# Substitutions in a minibinder against the ATP synthase epsilon chain

The target, ATP synthase epsilon chain from Tistrella: MSGRRLHLVIATPATVVRDLDDVVSVRAEDASGGFGILPGHADFLTVLDASVIGWRRADGRAEYGVVSGGVLRVEGGCDISLAARSVVTGTDPERLKADIAAAREARDDADRKARTAEVGMQTRAVRQMVRYLRDRPEEATP

The starting binder, 65 residues long: MFPIDRAFQRALEGMSPEKREVVKEIMFQLWLIAMLVNGRVWYDEETNSLVLERKSGRRLRIRLN

The two are predicted to dock like this:
Amino acid sequence: MSGRRLHLVIATPATVVRDLDDVVSVRAEDASGGFGILPGHADFLTVLDASVIGWRRADGRAEYGVVSGGVLRVEGGCDISLAARSVVTGTDPERLKADIAAAREARDDADRKARTAEVGMQTRAVRQMVRYLRDRPEEATP
Amino acid sequence: MFPIDRAFQRALEGMSPEKREVVKEIMFQLWLIAMLVNGRVWYDEETNSLVLERKSGRRLRIRLN
């Protein structure tokens, strides 16, 4: 029981932000509220809004990541992957409030771009995604 | 489930800052869709496209140029 570790990978589309193999616990928050992950956790997949993910390392260090949205997956009892829109990591609780505010602004800015973008590529992509999600014989025309 | 692709990283580095941000958001939205359809997403360097595939093999392709 003691001595098992979680493997935590946090990435954005551009880079791997954290890849840690000495994590003993993770806490995060989704639409249903806060939750914790320990070694041996059941397989699990959830969407994160602008929120905090925190983890404790085997040597006792506590660190956090503030995300502007993401998807978190637990597999194999110990493998945690977080694909995040953006993430700011830290260890200083004095900075946490500012980091949360920045993550919420990043989420809101991304939402504005997705809804009001005039870039032809993004408009076409959104239309294709909507059509793809409508797995029905009857499709709405663009 | 959502591996970082070195080819995609190279493609992003070659884009203007404005295009890079749009493409990153598209990739992120595809990751969310992949969760809904129990599929996967990757960058196809040969066609310069982002590809979402569900387990049935059905694909959505978004060209970046």

The site has two parts. Target strands and loops present Pro13, Val71, Ala83 and Arg85, while a helical stretch presents Met121, Ala125, Met129 and Tyr132. The binder's second helix touches both parts, and its third strand runs along the helical one.

All structures and outcomes here are computed predictions, not laboratory measurements. Each candidate carries substitutions in the binder and is compared with the reference, the best design so far.

## Val22 to Ala

Binder Val22, in the second helix, only grazes target Met121 and Gln122. What does shortening it do?

Predicted binding is essentially unchanged, and the starting design remains the reference. Ala22 just brushes target Ala117, so the valine was probably contributing little.

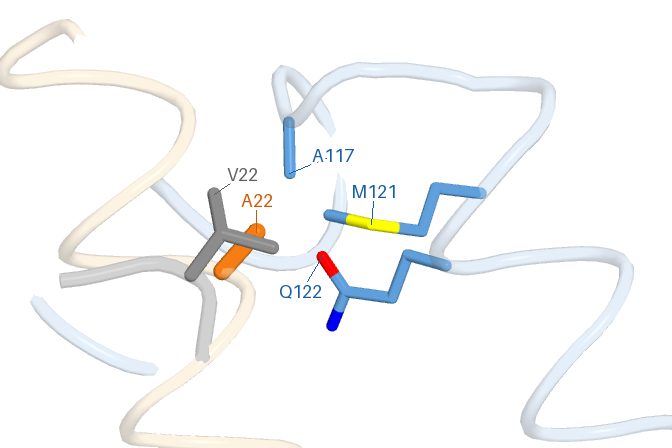
Val22 to Ala near target Ala117, Met121 and Gln122, with the old side chain gray, the new one orange and target residues blue. Each close-up shows one of several predicted models, with close polar atoms joined by dashes; the discussion ignores those that don't recur across predictions.

## Glu18 to Gln, Glu25 to Gln, Arg58 to His, Leu60 to Val

Glu18 has no steady partner, but Glu25 and Arg58 form salt bridges with target Arg85 and Asp135, respectively. Arg58 and Leu60 also lie against target Tyr132. How does this candidate compare?

It is predicted to bind far worse and is dropped. Its position on the target is uncertain; removing both salt bridges while shortening Leu60 is a plausible cause.

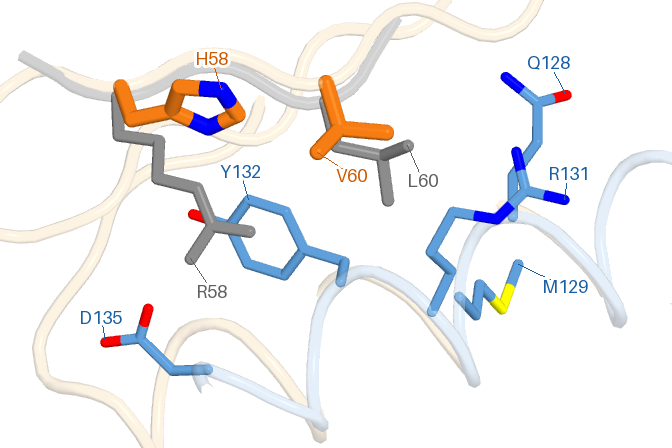
Arg58 to His and Leu60 to Val, laid onto the reference's pose, near target Met129, Tyr132 and Asp135.

## Val22 to Ile, Lys24 to Phe, Arg58 to Ser, Leu60 to Phe

Val22 skims the target, Lys24 rests on target Pro13, and Arg58 and Leu60 share target Tyr132. What happens with a more hydrophobic set?

There is a predicted loss, so the reference stays. The candidate cannot be placed reliably, leaving no contacts to explain the result.

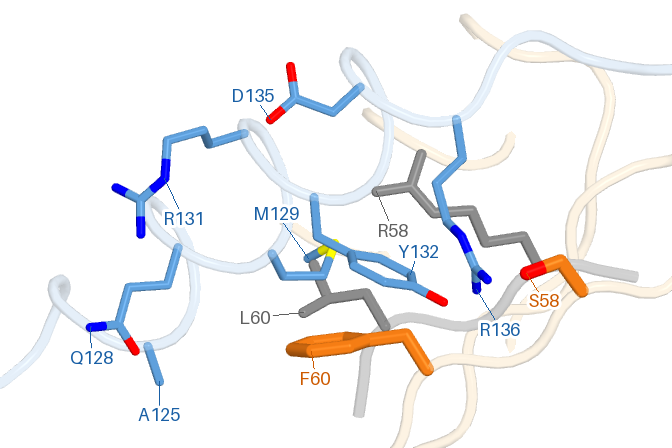
Leu60 to Phe and Arg58 to Ser near target Gln128, Met129 and Tyr132.

## Lys24 to Met, Phe28 to Gln, Leu30 to Arg, Arg63 to His

Phe28 covers target Gly69, Gly70, Ala84 and Arg85, and Leu30 meets target Met129. Lys24 touches target Pro13, while Arg63 hardly reaches target Met121. What follows from replacing all four?

The substitutions are predicted to impair binding severely and are discarded. No dependable pose emerges. Polar groups at positions 28 and 30 may be costly to bury where hydrophobic ones sat.

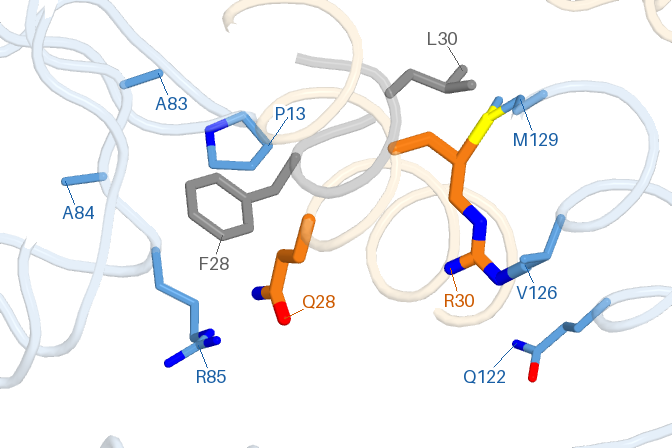
Phe28 to Gln and Leu30 to Arg near target Ala84, Arg85 and Met129.

## Trp31 to Met

Trp31, in the second helix, lies on target Thr12, Pro13 and Ala83. How does a slimmer side chain fare?

It brings a large predicted gain and becomes the reference. Met31 keeps those partners and adds target Ala11, while binder Phe28 trades target Gly69 for Pro13 and Ala83. A flexible hydrophobic chain probably follows this surface more closely than a rigid ring.

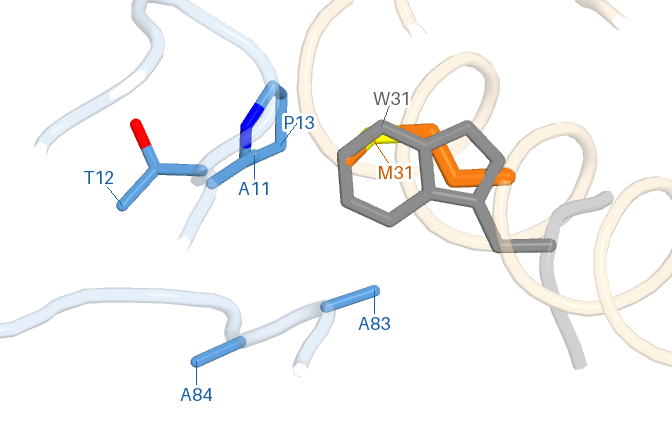
Trp31 to Met against target Ala11, Thr12, Pro13 and Ala83.

## Ile4 to Phe, Val23 to Tyr, Met35 to Val, Leu60 to Val

Ile4 touches target Pro13 through Thr15, and Val23 grazes target Met121. Met35 lies over target Val71 through Arg73 and Ser81, and Leu60 spans target Gln128, Met129 and Tyr132. What does redistributing their bulk do?

Predicted binding falls steeply, and the reference stands. The binder shifts. Phe4 finds additional partners, but Tyr23 has none, Val35 misses target Leu72 and Ser81, and Val60 keeps only target Met129. The valines may be too short.

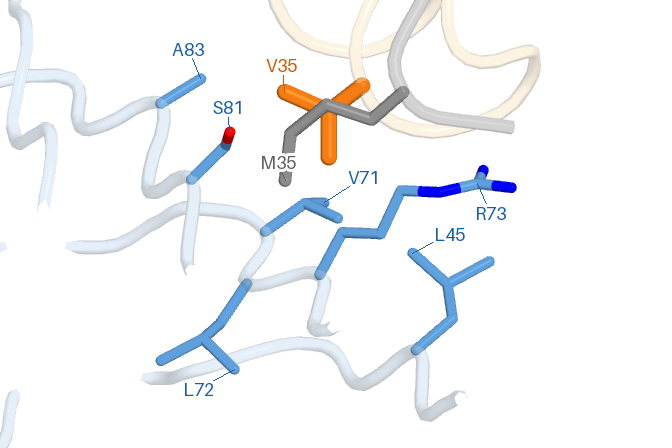
Met35 to Val near target Val71, Leu72, Arg73 and Ser81.

## Met31 to Ala

Met31 covers target Ala11, Thr12, Pro13 and Ala83. What if this position becomes smaller still?

The candidate is predicted to bind much worse, so methionine stays. Ala31 makes no steady contact. Methionine's advantage over tryptophan therefore seems to involve filling this patch as well as shedding bulk.

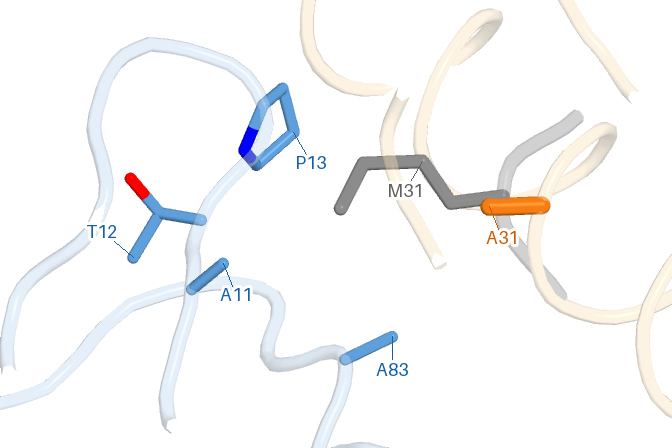
Met31 to Ala opposite target Ala11, Thr12, Pro13 and Ala83.

## Val22 to Ala, Gln29 to Lys, Met35 to Leu, Asn38 to His

Val22 now touches target Val119 and Gln122, and Gln29 touches target Met129. Met35 and the loop residue Asn38 both engage target Arg73. How does this combination fare?

It is predicted to improve binding, and all four substitutions carry forward. His38 hydrogen-bonds to target Arg73 and Glu75, Lys29 adds target Val126, and Ala22 sits against target Ala117, Glu118 and Gln122. Leu35 retains a backbone hydrogen bond to target Arg73. Histidine can both donate and accept hydrogen bonds, which may suit its oppositely charged partners, though its share is not isolated.

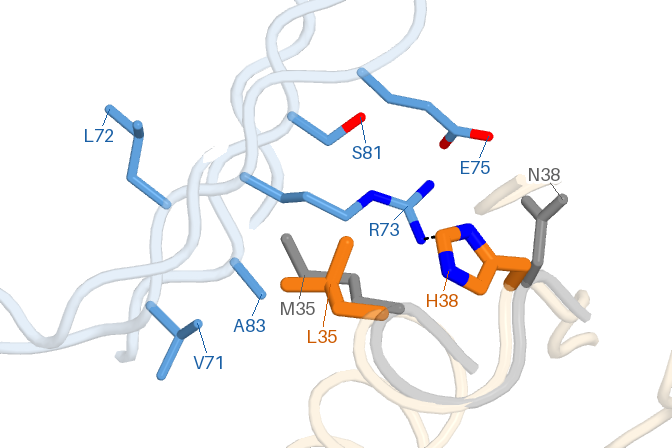
Met35 to Leu and Asn38 to His beside target Val71, Arg73 and Glu75.

## Lys19 to Trp, His38 to Tyr, Arg54 to Leu, Arg58 to Trp

Lys19 is now marginal, His38 bonds to target Arg73 and Glu75, and both arginines lean on target Tyr132. What do less polar replacements do?

They produce a large predicted loss and are set aside. Trp19, Leu54 and Trp58 have no steady partners, and Tyr38 touches the target without histidine's hydrogen bonds. Weakening two separate patches probably explains the decline.

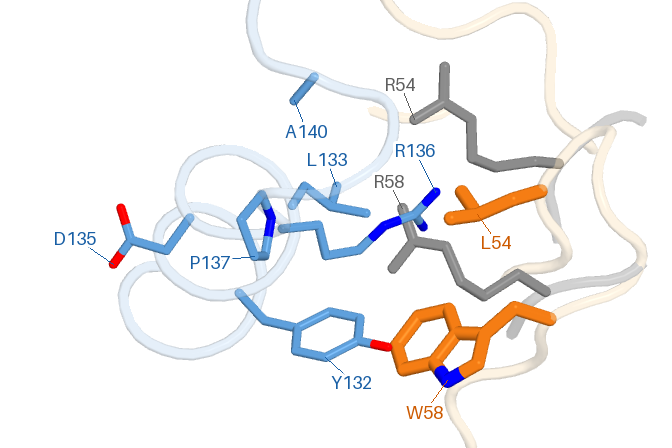
Arg58 to Trp and Arg54 to Leu near target Tyr132, Asp135 and Arg136.

## Met31 to Glu, Leu32 to Met, Leu35 to Arg, Arg58 to Ser

Met31 covers the patch around target Pro13, both leucines touch target Val71, and Arg58 holds target Tyr132 and Asp135. What comes of this change in charge pattern?

It is predicted to diminish binding greatly, leaving the reference in place. The pose moves, and Glu31 and Arg35 lose contact, although Met32 still touches target Val71 and Ser58 bonds to target Tyr132. The largely nonpolar strand surface probably cannot repay the cost of stripping water from charged groups.

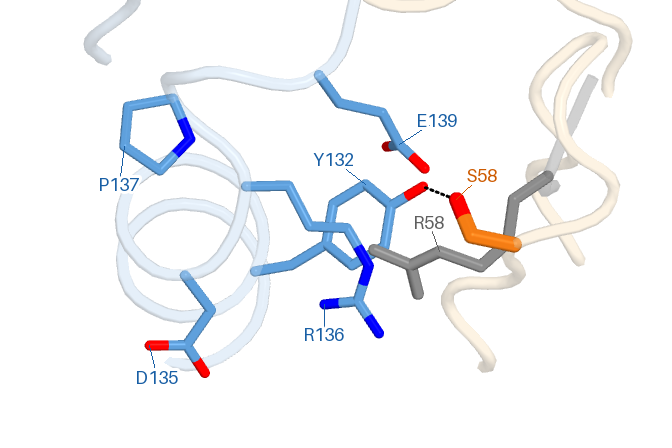
Arg58 to Ser near target Tyr132, Asp135 and Arg136.

## Met1 to Ser, Lys24 to Glu, Met31 to Tyr, Leu35 to Met

Met1 scarcely meets the target, Lys24 and Met31 share target Pro13, and Leu35 lies on target Val71 and Arg73. Which way does this candidate go?

It is predicted to bind far worse and is not kept. Glu24 still touches target Pro13 and Met35 spreads more widely, but Ser1 has no partner and Tyr31 retains only target Ala83. Position 31 is a likely contributor, though the effects are mixed together.

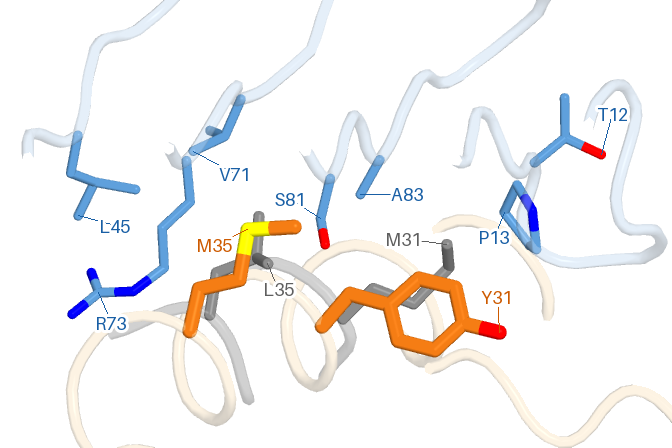
Leu35 to Met and Met31 to Tyr near target Pro13, Val71 and Ala83.

## Ile4 to Tyr, Lys24 to His, Glu25 to Phe, Ile62 to Tyr

Ile4 touches target Ala14 and Thr15, Lys24 touches target Pro13, Glu25 pairs with target Arg85, and Ile62 rests on target Ala125 and Met129. How do rings fare at these positions?

The predicted loss is large, and the reference holds. Tyr4 and His24 disengage, Phe25 cannot form the salt bridge, and Tyr62 leaves target Met129 for Met121 and Gln128. The new contacts apparently do not make up for the old.

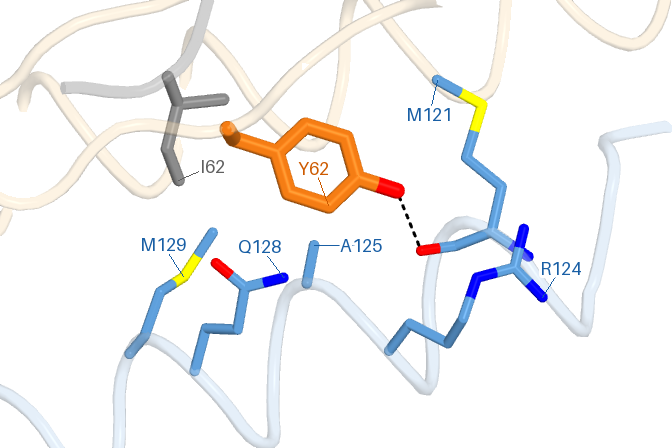
Ile62 to Tyr near target Met121, Ala125, Gln128 and Met129.

## Val37 to Leu, Arg54 to Asp, Arg58 to Tyr, Arg59 to Lys

Val37 and Arg59 only brush the target. Arg54 and Arg58, on the second and third strands, contact target Tyr132, and Arg58 also bonds to the backbone of target Asp135. What does reworking this region do?

It is predicted to boost binding and gives the new reference. Asp54 forms a salt bridge with target Arg136, which Leu37 and Tyr58 also touch. Asp54 and Tyr58 make backbone hydrogen bonds to target Tyr132, and Tyr58 reaches target Pro137; Lys59 remains peripheral. A less positive surface probably welcomes the target arginine, but credit belongs to the set.

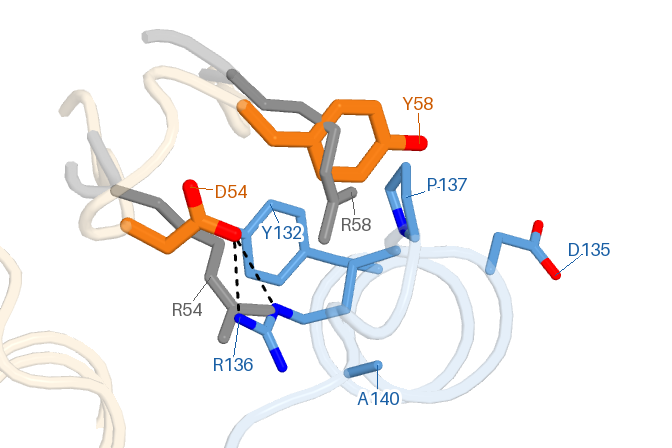
Arg58 to Tyr and Arg54 to Asp beside target Tyr132, Arg136 and Pro137.

## Lys29 to Leu

Lys29 lies against target Val126 and Met129, close to the like charge of target Arg85. What does an uncharged replacement do?

Leucine is predicted to bind worse, so lysine stays. Leu29 touches only target Met129. Lysine's long chain reaches target Val126, which both leucine and the earlier glutamine miss, and that may outweigh the repulsion.

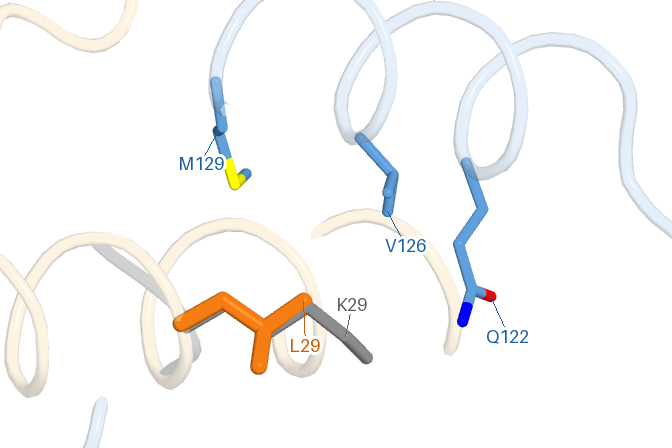
Lys29 to Leu near target Gln122, Val126 and Met129.

## Met31 to Tyr

Met31 still spans target Ala11, Thr12, Pro13 and Ala83. How does tyrosine behave without accompanying substitutions?

A large predicted loss follows, and methionine is retained. Tyr31 keeps the other partners but misses target Ala11, just as tryptophan did. This supports the inference that the patch prefers a flexible chain to an aromatic ring.

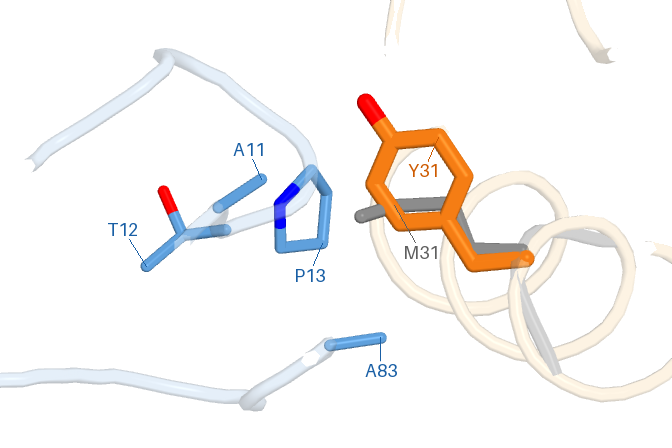
Met31 to Tyr near target Ala11, Thr12, Pro13 and Ala83.

## Phe2 to Tyr, Phe8 to Leu, Ala22 to Leu, Ser56 to Thr

Phe2 rests on target Ala11 and Ala83, and Ala22 on target Ala117, Glu118 and Gln122. Phe8 and Ser56 make only glancing contact. What do these chemically modest substitutions do?

Together they are predicted to impair binding sharply, and none is kept. Tyr2 leaves its alanine partners, Leu8 and Leu22 merely graze the target, and Thr56 is free of it. The added hydroxyl at position 2 may suit its nonpolar patch poorly, and leucine may be too bulky at 22.

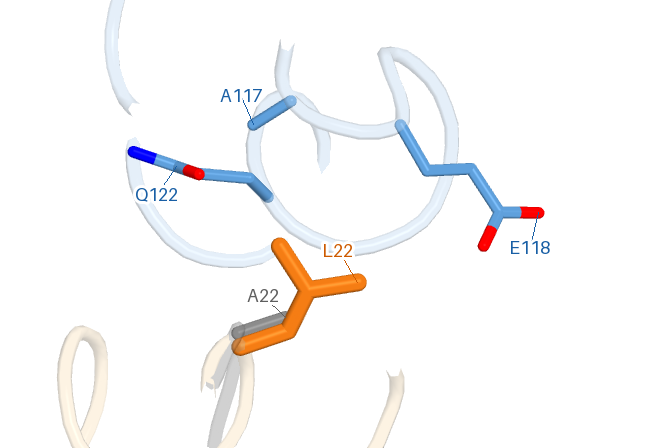
Ala22 to Leu near target Ala117, Glu118 and Gln122.

## Lys24 to Gly

Lys24 leans on target Pro13 from the second helix. What happens without its side chain?

The substitution is predicted to diminish binding and is dropped. Gly24 hardly reaches the proline. Lysine's hydrocarbon stem probably supplies useful packing, and glycine may also loosen the helix.

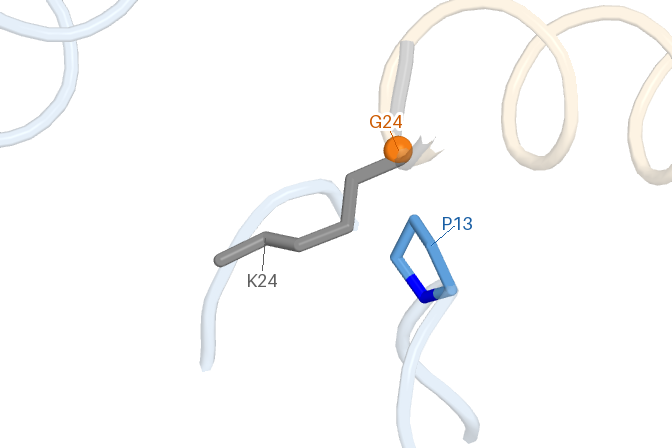
Lys24 to Gly beside target Pro13.

## Phe2 to Asn, Ile4 to Tyr, Lys19 to Trp, Lys59 to Leu

In the binder's opening loop, Phe2 touches target Ala11 and Ala83, and Ile4 touches target Ala14 and Thr15. Both lysines sit at the fringe. How does this exchange balance out?

The net result is a predicted loss, and the reference is unchanged. Trp19 settles on target Glu118 and Met121 and Leu59 stays marginal, but Asn2 and Tyr4 have no steady contact. The loop's lost packing probably outweighs what tryptophan adds.

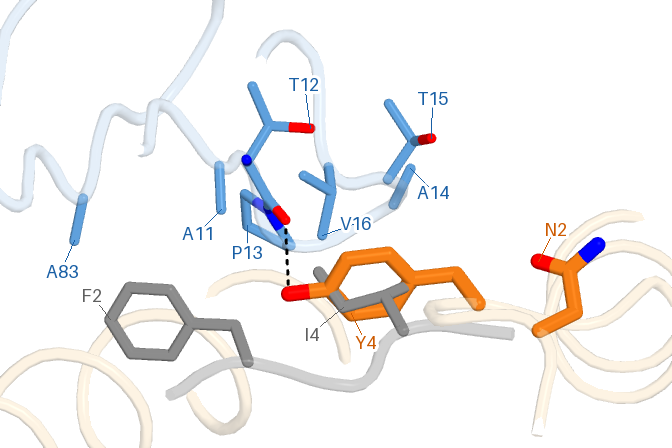
Ile4 to Tyr and Phe2 to Asn near target Ala11, Ala14, Thr15 and Ala83.

## Glu18 to Asp, Leu32 to Val, Arg61 to Met, Leu64 to His

Glu18 touches target Ala117 and the like-charged Glu118. Leu32 meets target Val71, Arg61 makes a backbone hydrogen bond to target Gln128, and Leu64 touches target Met121. What is the effect of replacing them?

Predicted binding stays about level, so the reference is kept. Val32 and Met61 preserve the old contacts, while Asp18 and His64 only skim the target. These positions appear tolerant, although opposing effects could cancel.

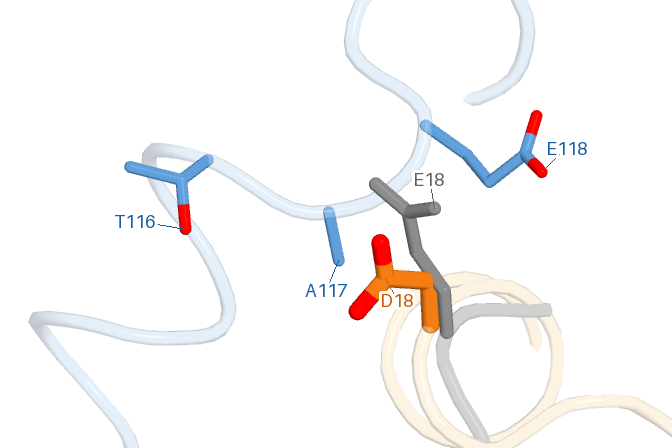
Glu18 to Asp near target Thr116, Ala117 and Glu118.

## The final design and what the target favors

The best design overall: MFPIDRAFQRALEGMSPEKREAVKEIMFKLMLIALLLHGRVWYDEETNSLVLEDKSGYKLRIRLN

It is predicted to bind far better than the start, with a confidently modelled interface. It combines Trp31 to Met with Val22 to Ala, Gln29 to Lys, Met35 to Leu and Asn38 to His, followed by Val37 to Leu, Arg54 to Asp, Arg58 to Tyr and Arg59 to Lys.

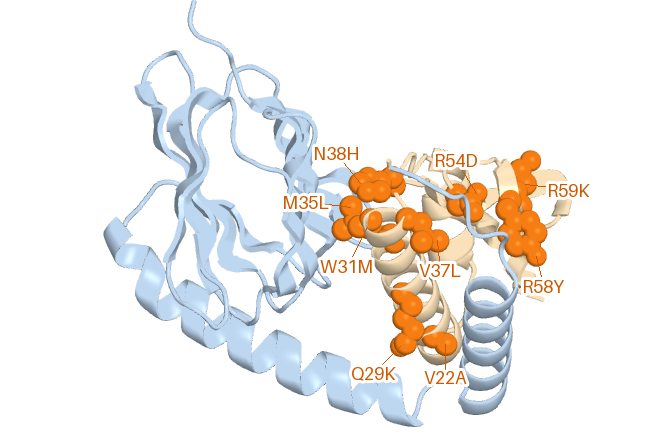
The final complex, with the target pale blue, the binder pale orange and side chains that differ from the start as orange spheres.

The predictions favor a hydrophobic helix face against the target's strands, built from binder Phe28, Met31, Leu32 and Leu35. The clearest preference is for flexible methionine at 31, over alanine, tyrosine or tryptophan. Single substitutions also favor lysine at 24 and 29, apparently for its reach to target Pro13 and Val126.

Evidence from combined substitutions is less direct. It favors nonpolar Phe2 and Ile4 near target Ala11 through Thr15, and Leu60 and Ile62 against target Met129. Around this core, it favors matched partners: Glu25 for target Arg85, His38 for target Arg73 and Glu75, and Asp54 with Tyr58 for target Tyr132 and Arg136.

The predictions argue against charges on the hydrophobic helix face, glycine at 24, and bulky replacements that give up existing hydrogen bonds or salt bridges.